# Mutating a two-helix minibinder against RecX

The surface this binder covered was a mostly helical patch near the C-terminus of the regulatory protein RecX from Eubacteriales. It combined a tyrosine, isoleucines and methionines with glycines that left part of a helix exposed, and it was bordered by arginines and small polar residues. All structures here were modelled, and each verdict on binding is a prediction drawn from a computed interface, with nothing measured.

Target sequence: MDIKDTALKYLASRARTRGEMAKHLREKGFEQEEIQETIQRLEQLHYLDDMDYCLRYFEYAFGKGRGTLRAKRELEEKGVSREIIQIAFEEYEAEESELERARQQAAKIAAGKEPDRKLMGKIGRRLTTMGYSSDVIYQVIGSYMRNDYE

Starting binder, 67 residues: MSAREEFERRDRELRDQFKALSDAYREFKKRAAGATSEEEKAANAEEKQRFDERFDYLVDQFFRLPQ

Modelled complex:
Amino acid sequence: MDIKDTALKYLASRARTRGEMAKHLREKGFEQEEIQETIQRLEQLHYLDDMDYCLRYFEYAFGKGRGTLRAKRELEEKGVSREIIQIAFEEYEAEESELERARQQAAKIAAGKEPDRKLMGKIGRRLTTMGYSSDVIYQVIGSYMRNDYE
Amino acid sequence: MSAREEFERRDRELRDQFKALSDAYREFKKRAAGATSEEEKAANAEEKQRFDERFDYLVDQFFRLPQ
């Protein structure tokens, strides 16, 4: 099967990033120069679009309650360059801020429980795993301690 | 040093410590996801326990700020 047919078959199931396509074609044994030419052609034809992929991925990841650090890391693992990820994030129009999303996740963890130091520790660890920045987590925990206990 | 200046200094220190801890924990979770042997999983459980204790410590320092 030639490189074009291989690439189009790989795209048939779902959208792919440039990096995913490059890896797939390498694993199929195609030469790097031919791979690069094919990827450039697929981009020109709009079959590959890492910018659009990132925008759609942010919507998906944030809808699942993930923070920005995790979403960016997952895009890197899918072979998107850090430059494109940053540009896409700057252009992404979120309905809610990362702080607002983090507060919603913290509220779910805290639902029906008395806020105490142990619960705040759990919130911190959970938000870290979800990919929220340390600055956002600090603000969320601080608001529980300063505002809810006055 | 004023009470406000001391609070701001302490708050800045805690933010830095929280950042360092969160970064280390995130890297740990990434490494731990690749564990396949029971030895690796047991070692990861011990390391996670130490991270849990460090988070609890930093939260405790938070409760001390408004003094």

On the binder's helix 1, D11, L14, R15 and F18 gathered around target Y138. On helix 2, F55, V59, F62 and F63 supplied nonpolar packing, while D52, D56 and D60 paired with target arginines. Each mutant was made from the best design up to that point, the incumbent, and compared with it. Mutations always refer to the binder.

## S22L

S22L, in helix 1, was predicted to bind much more weakly than the starting design. The serine had only grazed target T128 and S134, and the leucine mutant could not be placed on the target with confidence. A lightly contacting residue can still occupy a tight space, so one plausible reading is that leucine was too bulky here. S22 stayed.

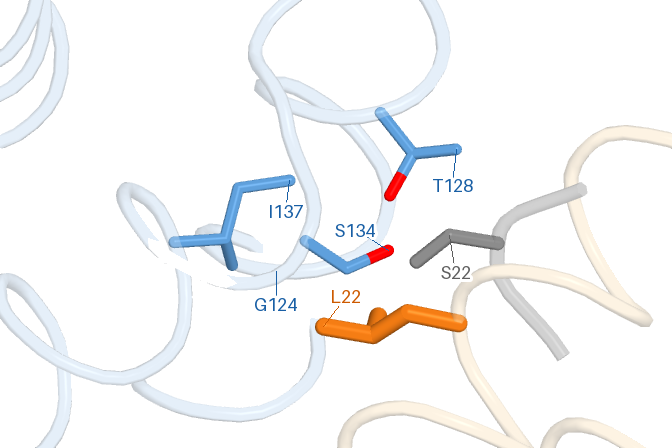
S22L is shown with target G124, T128, S134 and I137, with the old side chain in gray, the new one in orange and target residues in blue. Throughout, dashed lines are the polar contacts of just the one model drawn; some don't hold up in repeat predictions, and the text doesn't count them.

## K19H

With K19H, the design was expected to be a weaker binder, and the mutation was dropped. K19, on helix 1, had rested against target S134. No reliable arrangement emerged for the mutant, but a shorter, stiffer imidazole may have been a poor substitute for lysine's flexible chain and positive charge.

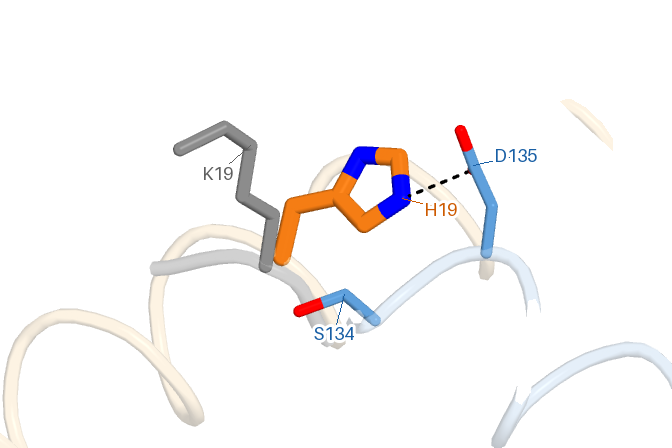
K19H is shown beside target S134 and D135.

## K19I

K19I was computed to be unfavorable as well, so the lysine remained. The model gave no dependable view of what replaced its contact with target S134. Isoleucine offers plenty of hydrocarbon, which suggests that nonpolar surface alone was not what lysine contributed beside this polar residue.

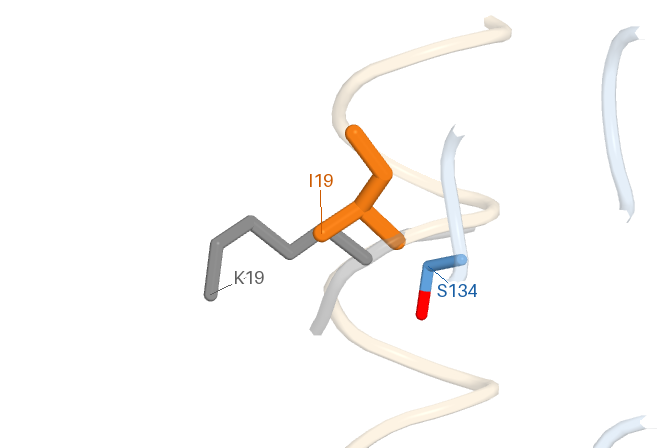
K19I is shown next to target S134.

## D11M+F55N

The double mutant D11M+F55N was predicted to bind far more weakly and was discarded. D11, on helix 1, had hydrogen-bonded to target Y138 and packed against it, while F55, on helix 2, had lain over target G124 and R125. The mutant's position on the target was uncertain. Methionine lacks aspartate's hydrogen-bonding carboxylate, and asparagine lacks phenylalanine's broad nonpolar face, so either or both could have caused the loss.

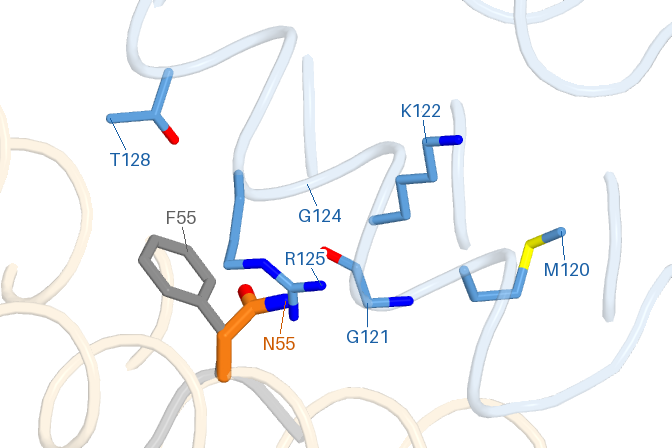
F55N is shown with target M120, G121, K122, G124, R125 and T128, with the mutant laid onto the earlier design's pose.

## D56E

D56E, which lengthened a helix 2 side chain by one methylene, was predicted to bind more tightly. D56 had formed a salt bridge with target R125, whereas E56 lay against target K118. Elsewhere, binder K30 lost its contact with target R73.

These changes do not obviously add up to a gain. Glutamate generally suits a helix better than aspartate, and it kept a negative charge near a basic surface, which may have helped. This mutant became the incumbent.

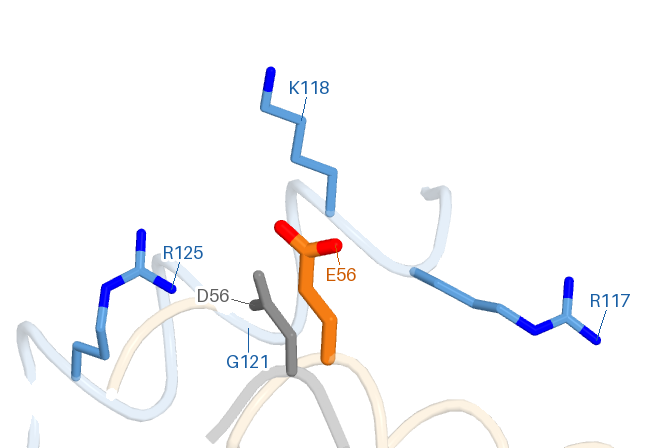
D56E is shown among target R117, K118, G121 and R125.

## F62Q+F63R

F62Q+F63R was computed to be strongly unfavorable. Near the end of helix 2, F62 had packed against target Y138, I141, G142 and M145, and F63 against target R117 and M145. The mutant had no well-defined binding mode. Polar side chains probably covered this largely hydrophobic patch poorly, and the new arginine may have been repelled by target R117, though the two mutations' effects could not be separated. Neither was kept.

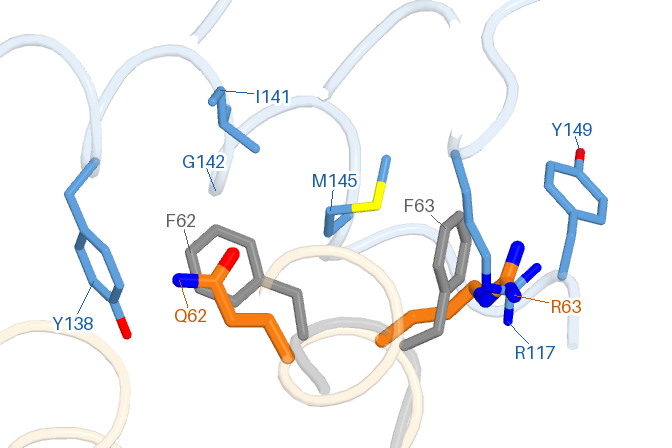
F62Q+F63R is overlaid on the earlier design's pose, with target R117, Y138, I141, G142, M145 and Y149.

## R15Y

A much weaker binder was expected from R15Y. In the incumbent, this helix 1 arginine leaned on target Y138 and also formed a salt bridge with target D135. Tyrosine could in principle pack against another aromatic ring, but it cannot supply the positive charge. Losing the ion pair is a reasonable explanation, although the modelled complex was too uncertain to confirm it. R15 was retained.

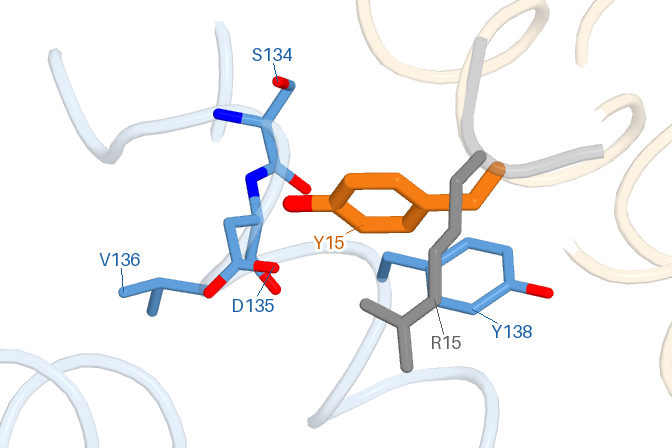
R15Y is superimposed on the earlier design's pose, near target S134, D135, V136 and Y138.

## F55I

F55I was predicted to bind much more weakly and was set aside. The phenylalanine had covered target G124 and R125, and no trustworthy placement was found with isoleucine. Glycine leaves a shallow spot on a helix where a flat ring can lie close to the backbone. A shorter, β-branched side chain probably could not do the same, despite being hydrophobic.

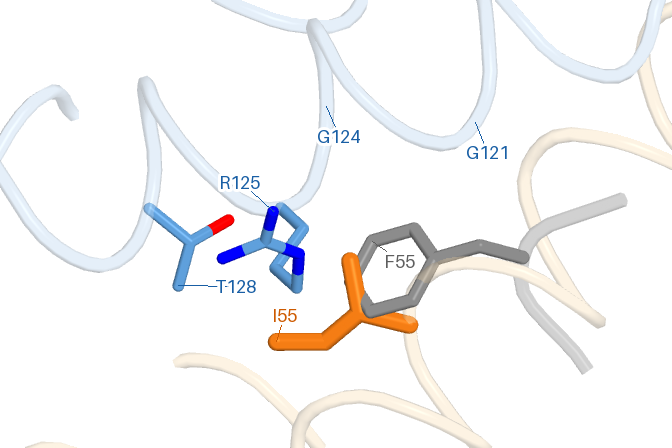
F55I is shown facing target G121, G124, R125 and T128.

## R15W+S22N

Together, the helix 1 mutations R15W+S22N were computed to be highly unfavorable. They removed the arginine that engaged target D135 and Y138 and enlarged the serine that skimmed target T128 and S134. New contacts could not be read reliably. The result echoed R15Y and S22L, with lost charge and crowding as possible causes, but it did not show which mattered more. The incumbent stood.

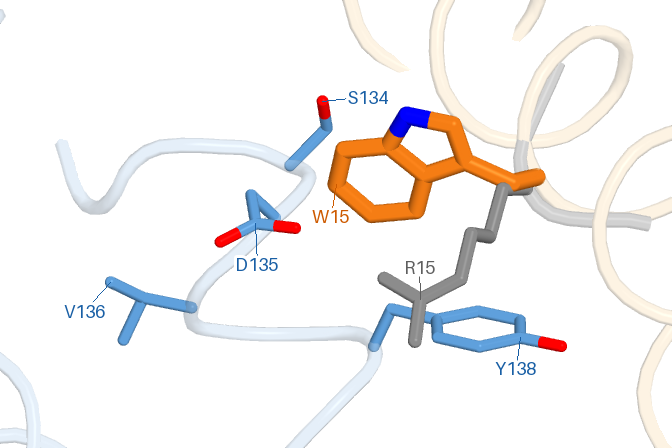
R15W is shown with target S134, D135, V136 and Y138, with the mutant placed on the earlier design's pose.

## R26S+D60N

R26S+D60N was expected to be a far weaker binder and was not carried forward. R26, on helix 1, had lain along target T128 and hydrogen-bonded to the backbone of target Y132. D60, on helix 2, had packed against target R117 and formed a salt bridge with it. The mutant did not settle into a convincing complex. Serine was presumably too short to reach that backbone, and asparagine gave up the charge, but neither mutation was tested alone.

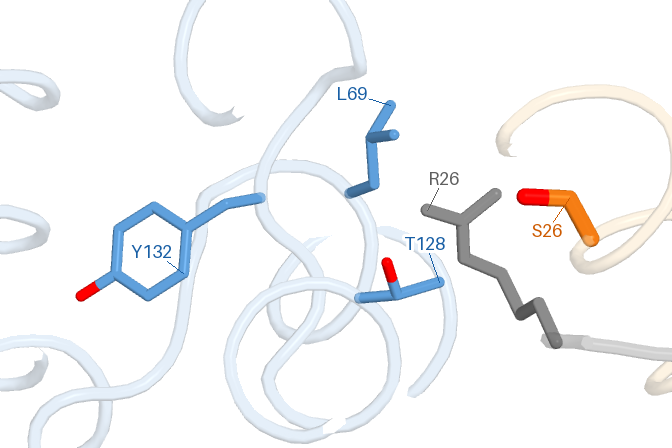
R26S is shown with target L69, T128 and Y132.

## E56P

The design carrying E56P was predicted to bind far more weakly. E56 had touched target K118, and the proline mutant's docking was unresolved. Proline lacks the backbone NH needed for helical hydrogen bonding, so it probably distorted helix 2 right beside binder F55, a more serious matter than losing a side-chain contact. E56 stayed.

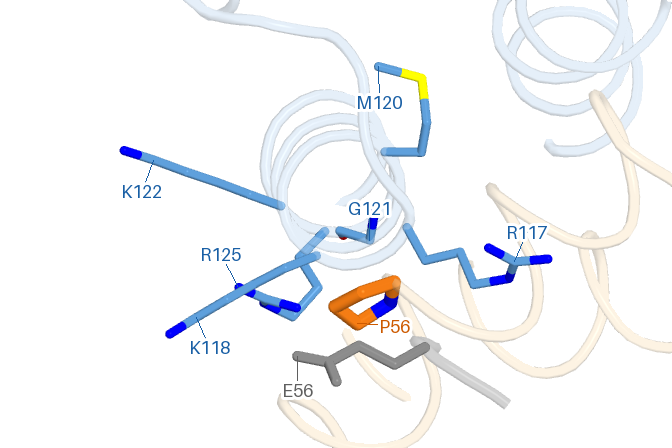
E56P is laid onto the earlier design's pose, with target R117, K118, M120, G121, K122 and R125.

## P66R

P66R, at the end of helix 2, was predicted to bind much more tightly. The proline had made no consistent contact with the target, and the arginine only brushed target Y138, N147 and Y149.

Such light contacts hardly explain so large a gain. Removing proline may have let the last helical turn form more regularly, supporting binder F62 and F63, but no other replacement was tried to distinguish this from a benefit of arginine itself. The new incumbent carried D56E+P66R.

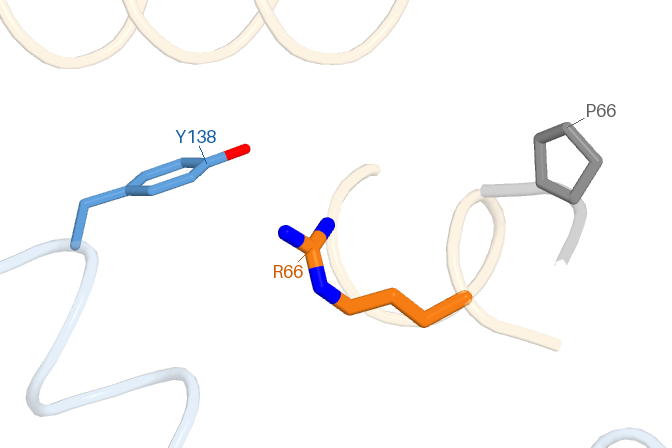
P66R is shown near target Y138, with the old binder laid onto the new pose.

## D60E

Predicted binding was essentially unchanged by D60E. On helix 2, glutamate packed against target R117 and formed a salt bridge with it, just as aspartate had. The flexible arginine could apparently accommodate either length of acid. With no clear gain, the incumbent kept D60.

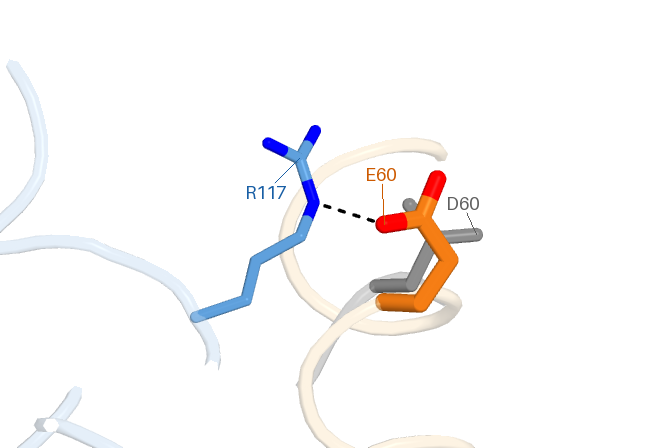
D60E is shown opposite target R117.

## Q67Y

Q67Y, at the binder's C-terminus just beyond helix 2, was computed to be strongly unfavorable. Glutamine had made glancing contact with target Y149, and tyrosine found no stable partner on the target. Losing so little contact does not account for the size of the drop, though it showed that a nearby aromatic ring was no guarantee of stacking. Q67 was kept.

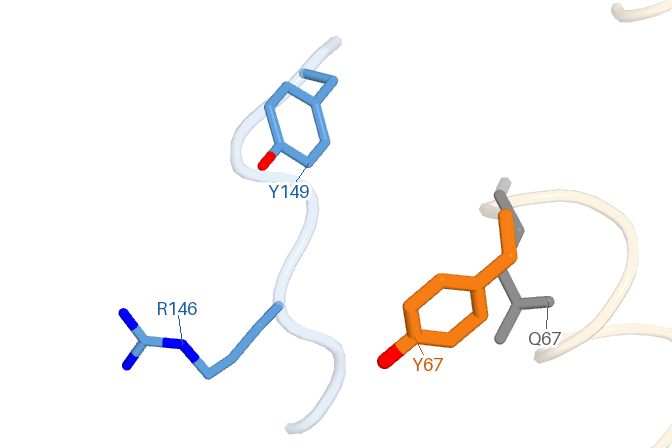
Q67Y is shown with target R146 and Y149.

## D52N

D52N was expected to bind about as well as the incumbent. D52, on helix 2, had formed a salt bridge with target R125 while packing against it. Asparagine preserved the packing and made a hydrogen bond instead, suggesting that a neutral acceptor of similar shape was enough. Exposed salt bridges often contribute little because water competes for both charges. The mutation was not adopted.

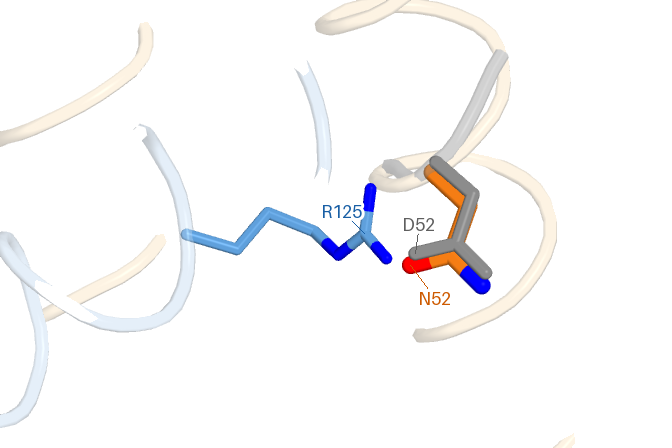
D52N is shown beside target R125.

## F55S

F55S was predicted to bind far more weakly, leaving the incumbent in place. Serine could offer little of the surface that phenylalanine had spread over target G124 and R125, and the model gave no firm binding geometry. With F55I, this pointed to a need for a large, flat side chain, and the D11M+F55N result was consistent with that.

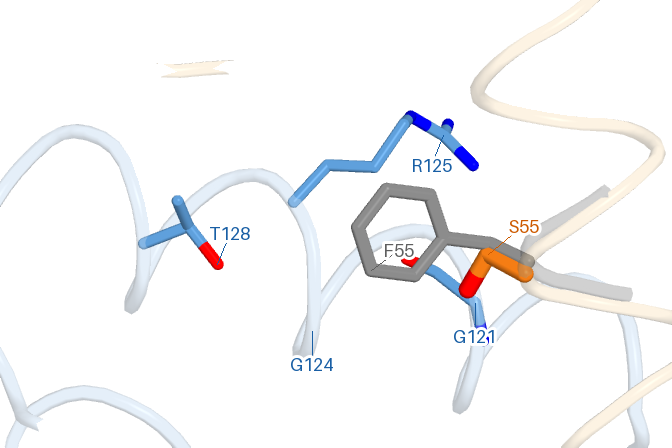
F55S is overlaid on the earlier design's pose, with target G121, G124, R125 and T128.

## K19S

K19S was expected to give a weaker binder and was rejected. Serine formed a hydrogen bond to target S134 in place of lysine's packing, so a new polar bond did not ensure an improvement. Histidine, isoleucine and serine had all fallen short here, which suggests that lysine's reach or charge mattered, perhaps because acidic target D135 was nearby.

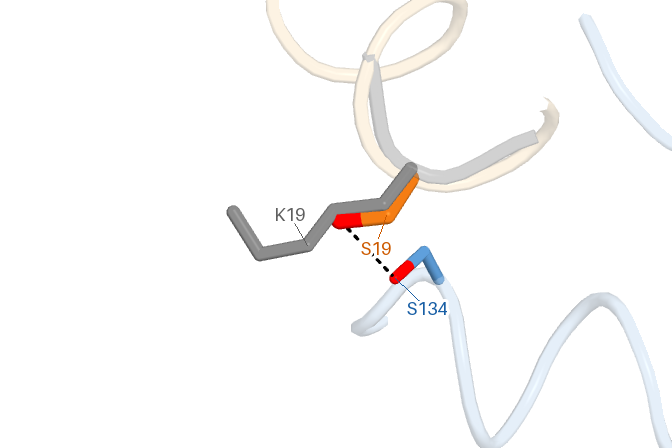
K19S is shown next to target S134.

## F62M+F63Y

F62M+F63Y was predicted to bind more tightly. M62 kept the packing against target Y138, I141 and M145 but no longer touched G142, and Y63 met target R117 and M145 as phenylalanine had. On helix 1, binder F7 gained a contact with target Y149.

Unlike F62Q+F63R, this pair preserved a hydrophobic residue at 62 and an aromatic one at 63. Methionine's flexibility may have let this end of the binder settle better, but neither mutation can be credited separately. Both were carried forward.

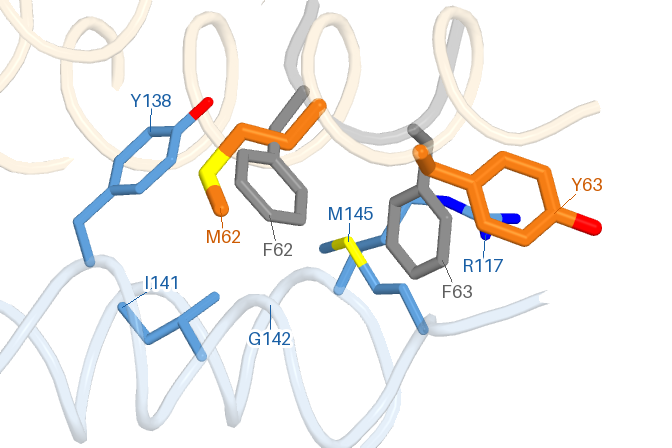
F62M+F63Y is shown with target R117, Y138, I141, G142 and M145.

## The design with D56E+F62M+F63Y+P66R

The best design overall carried D56E+F62M+F63Y+P66R, all on helix 2. It was predicted to bind much more tightly than the starting design, and its interface was modelled with confidence. In that model, binder R66 rested on target M145, and binder S22 hydrogen-bonded to target T128.

Final sequence: MSAREEFERRDRELRDQFKALSDAYREFKKRAAGATSEEEKAANAEEKQRFDERFEYLVDQMYRLRQ

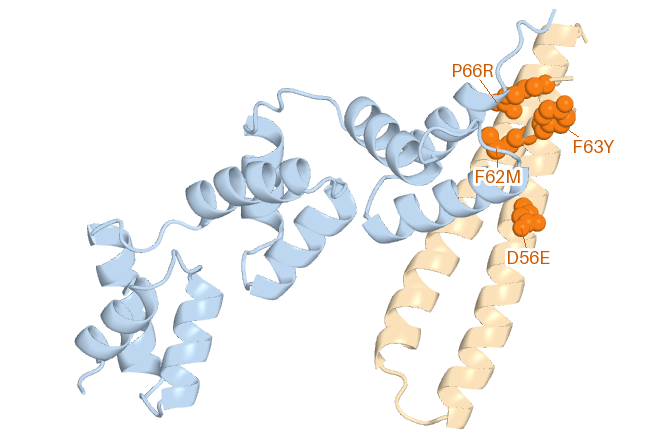
The whole final complex is shown with the target in pale blue, the binder in pale orange and the side chains that differ from the start as orange spheres.

## What this target wants from a binder

On helix 1, the predictions favored arginine at 15 to meet target D135 and Y138, lysine at 19 beside target S134, and a small serine at 22. Binder L14, F18 and Y25 also lined the interface but were never mutated. D11 and R26 made hydrogen bonds that looked worth preserving, although each was changed only in a double mutant.

On helix 2, they favored a flat aromatic ring at 55 over target G124 and R125, and hydrophobic or aromatic residues at 62 and 63 around target M145, where methionine and tyrosine were the best pair tried. The positions facing target arginines were more tolerant, accepting aspartate or asparagine at 52 and either acid at 60. Glutamate was preferred at 56, and arginine over proline at 66.

The predictions argued against bulk at 22, aromatics at 15, smaller side chains at 55, a strongly polar pair at 62 and 63, proline in helix 2, and tyrosine at the C-terminus.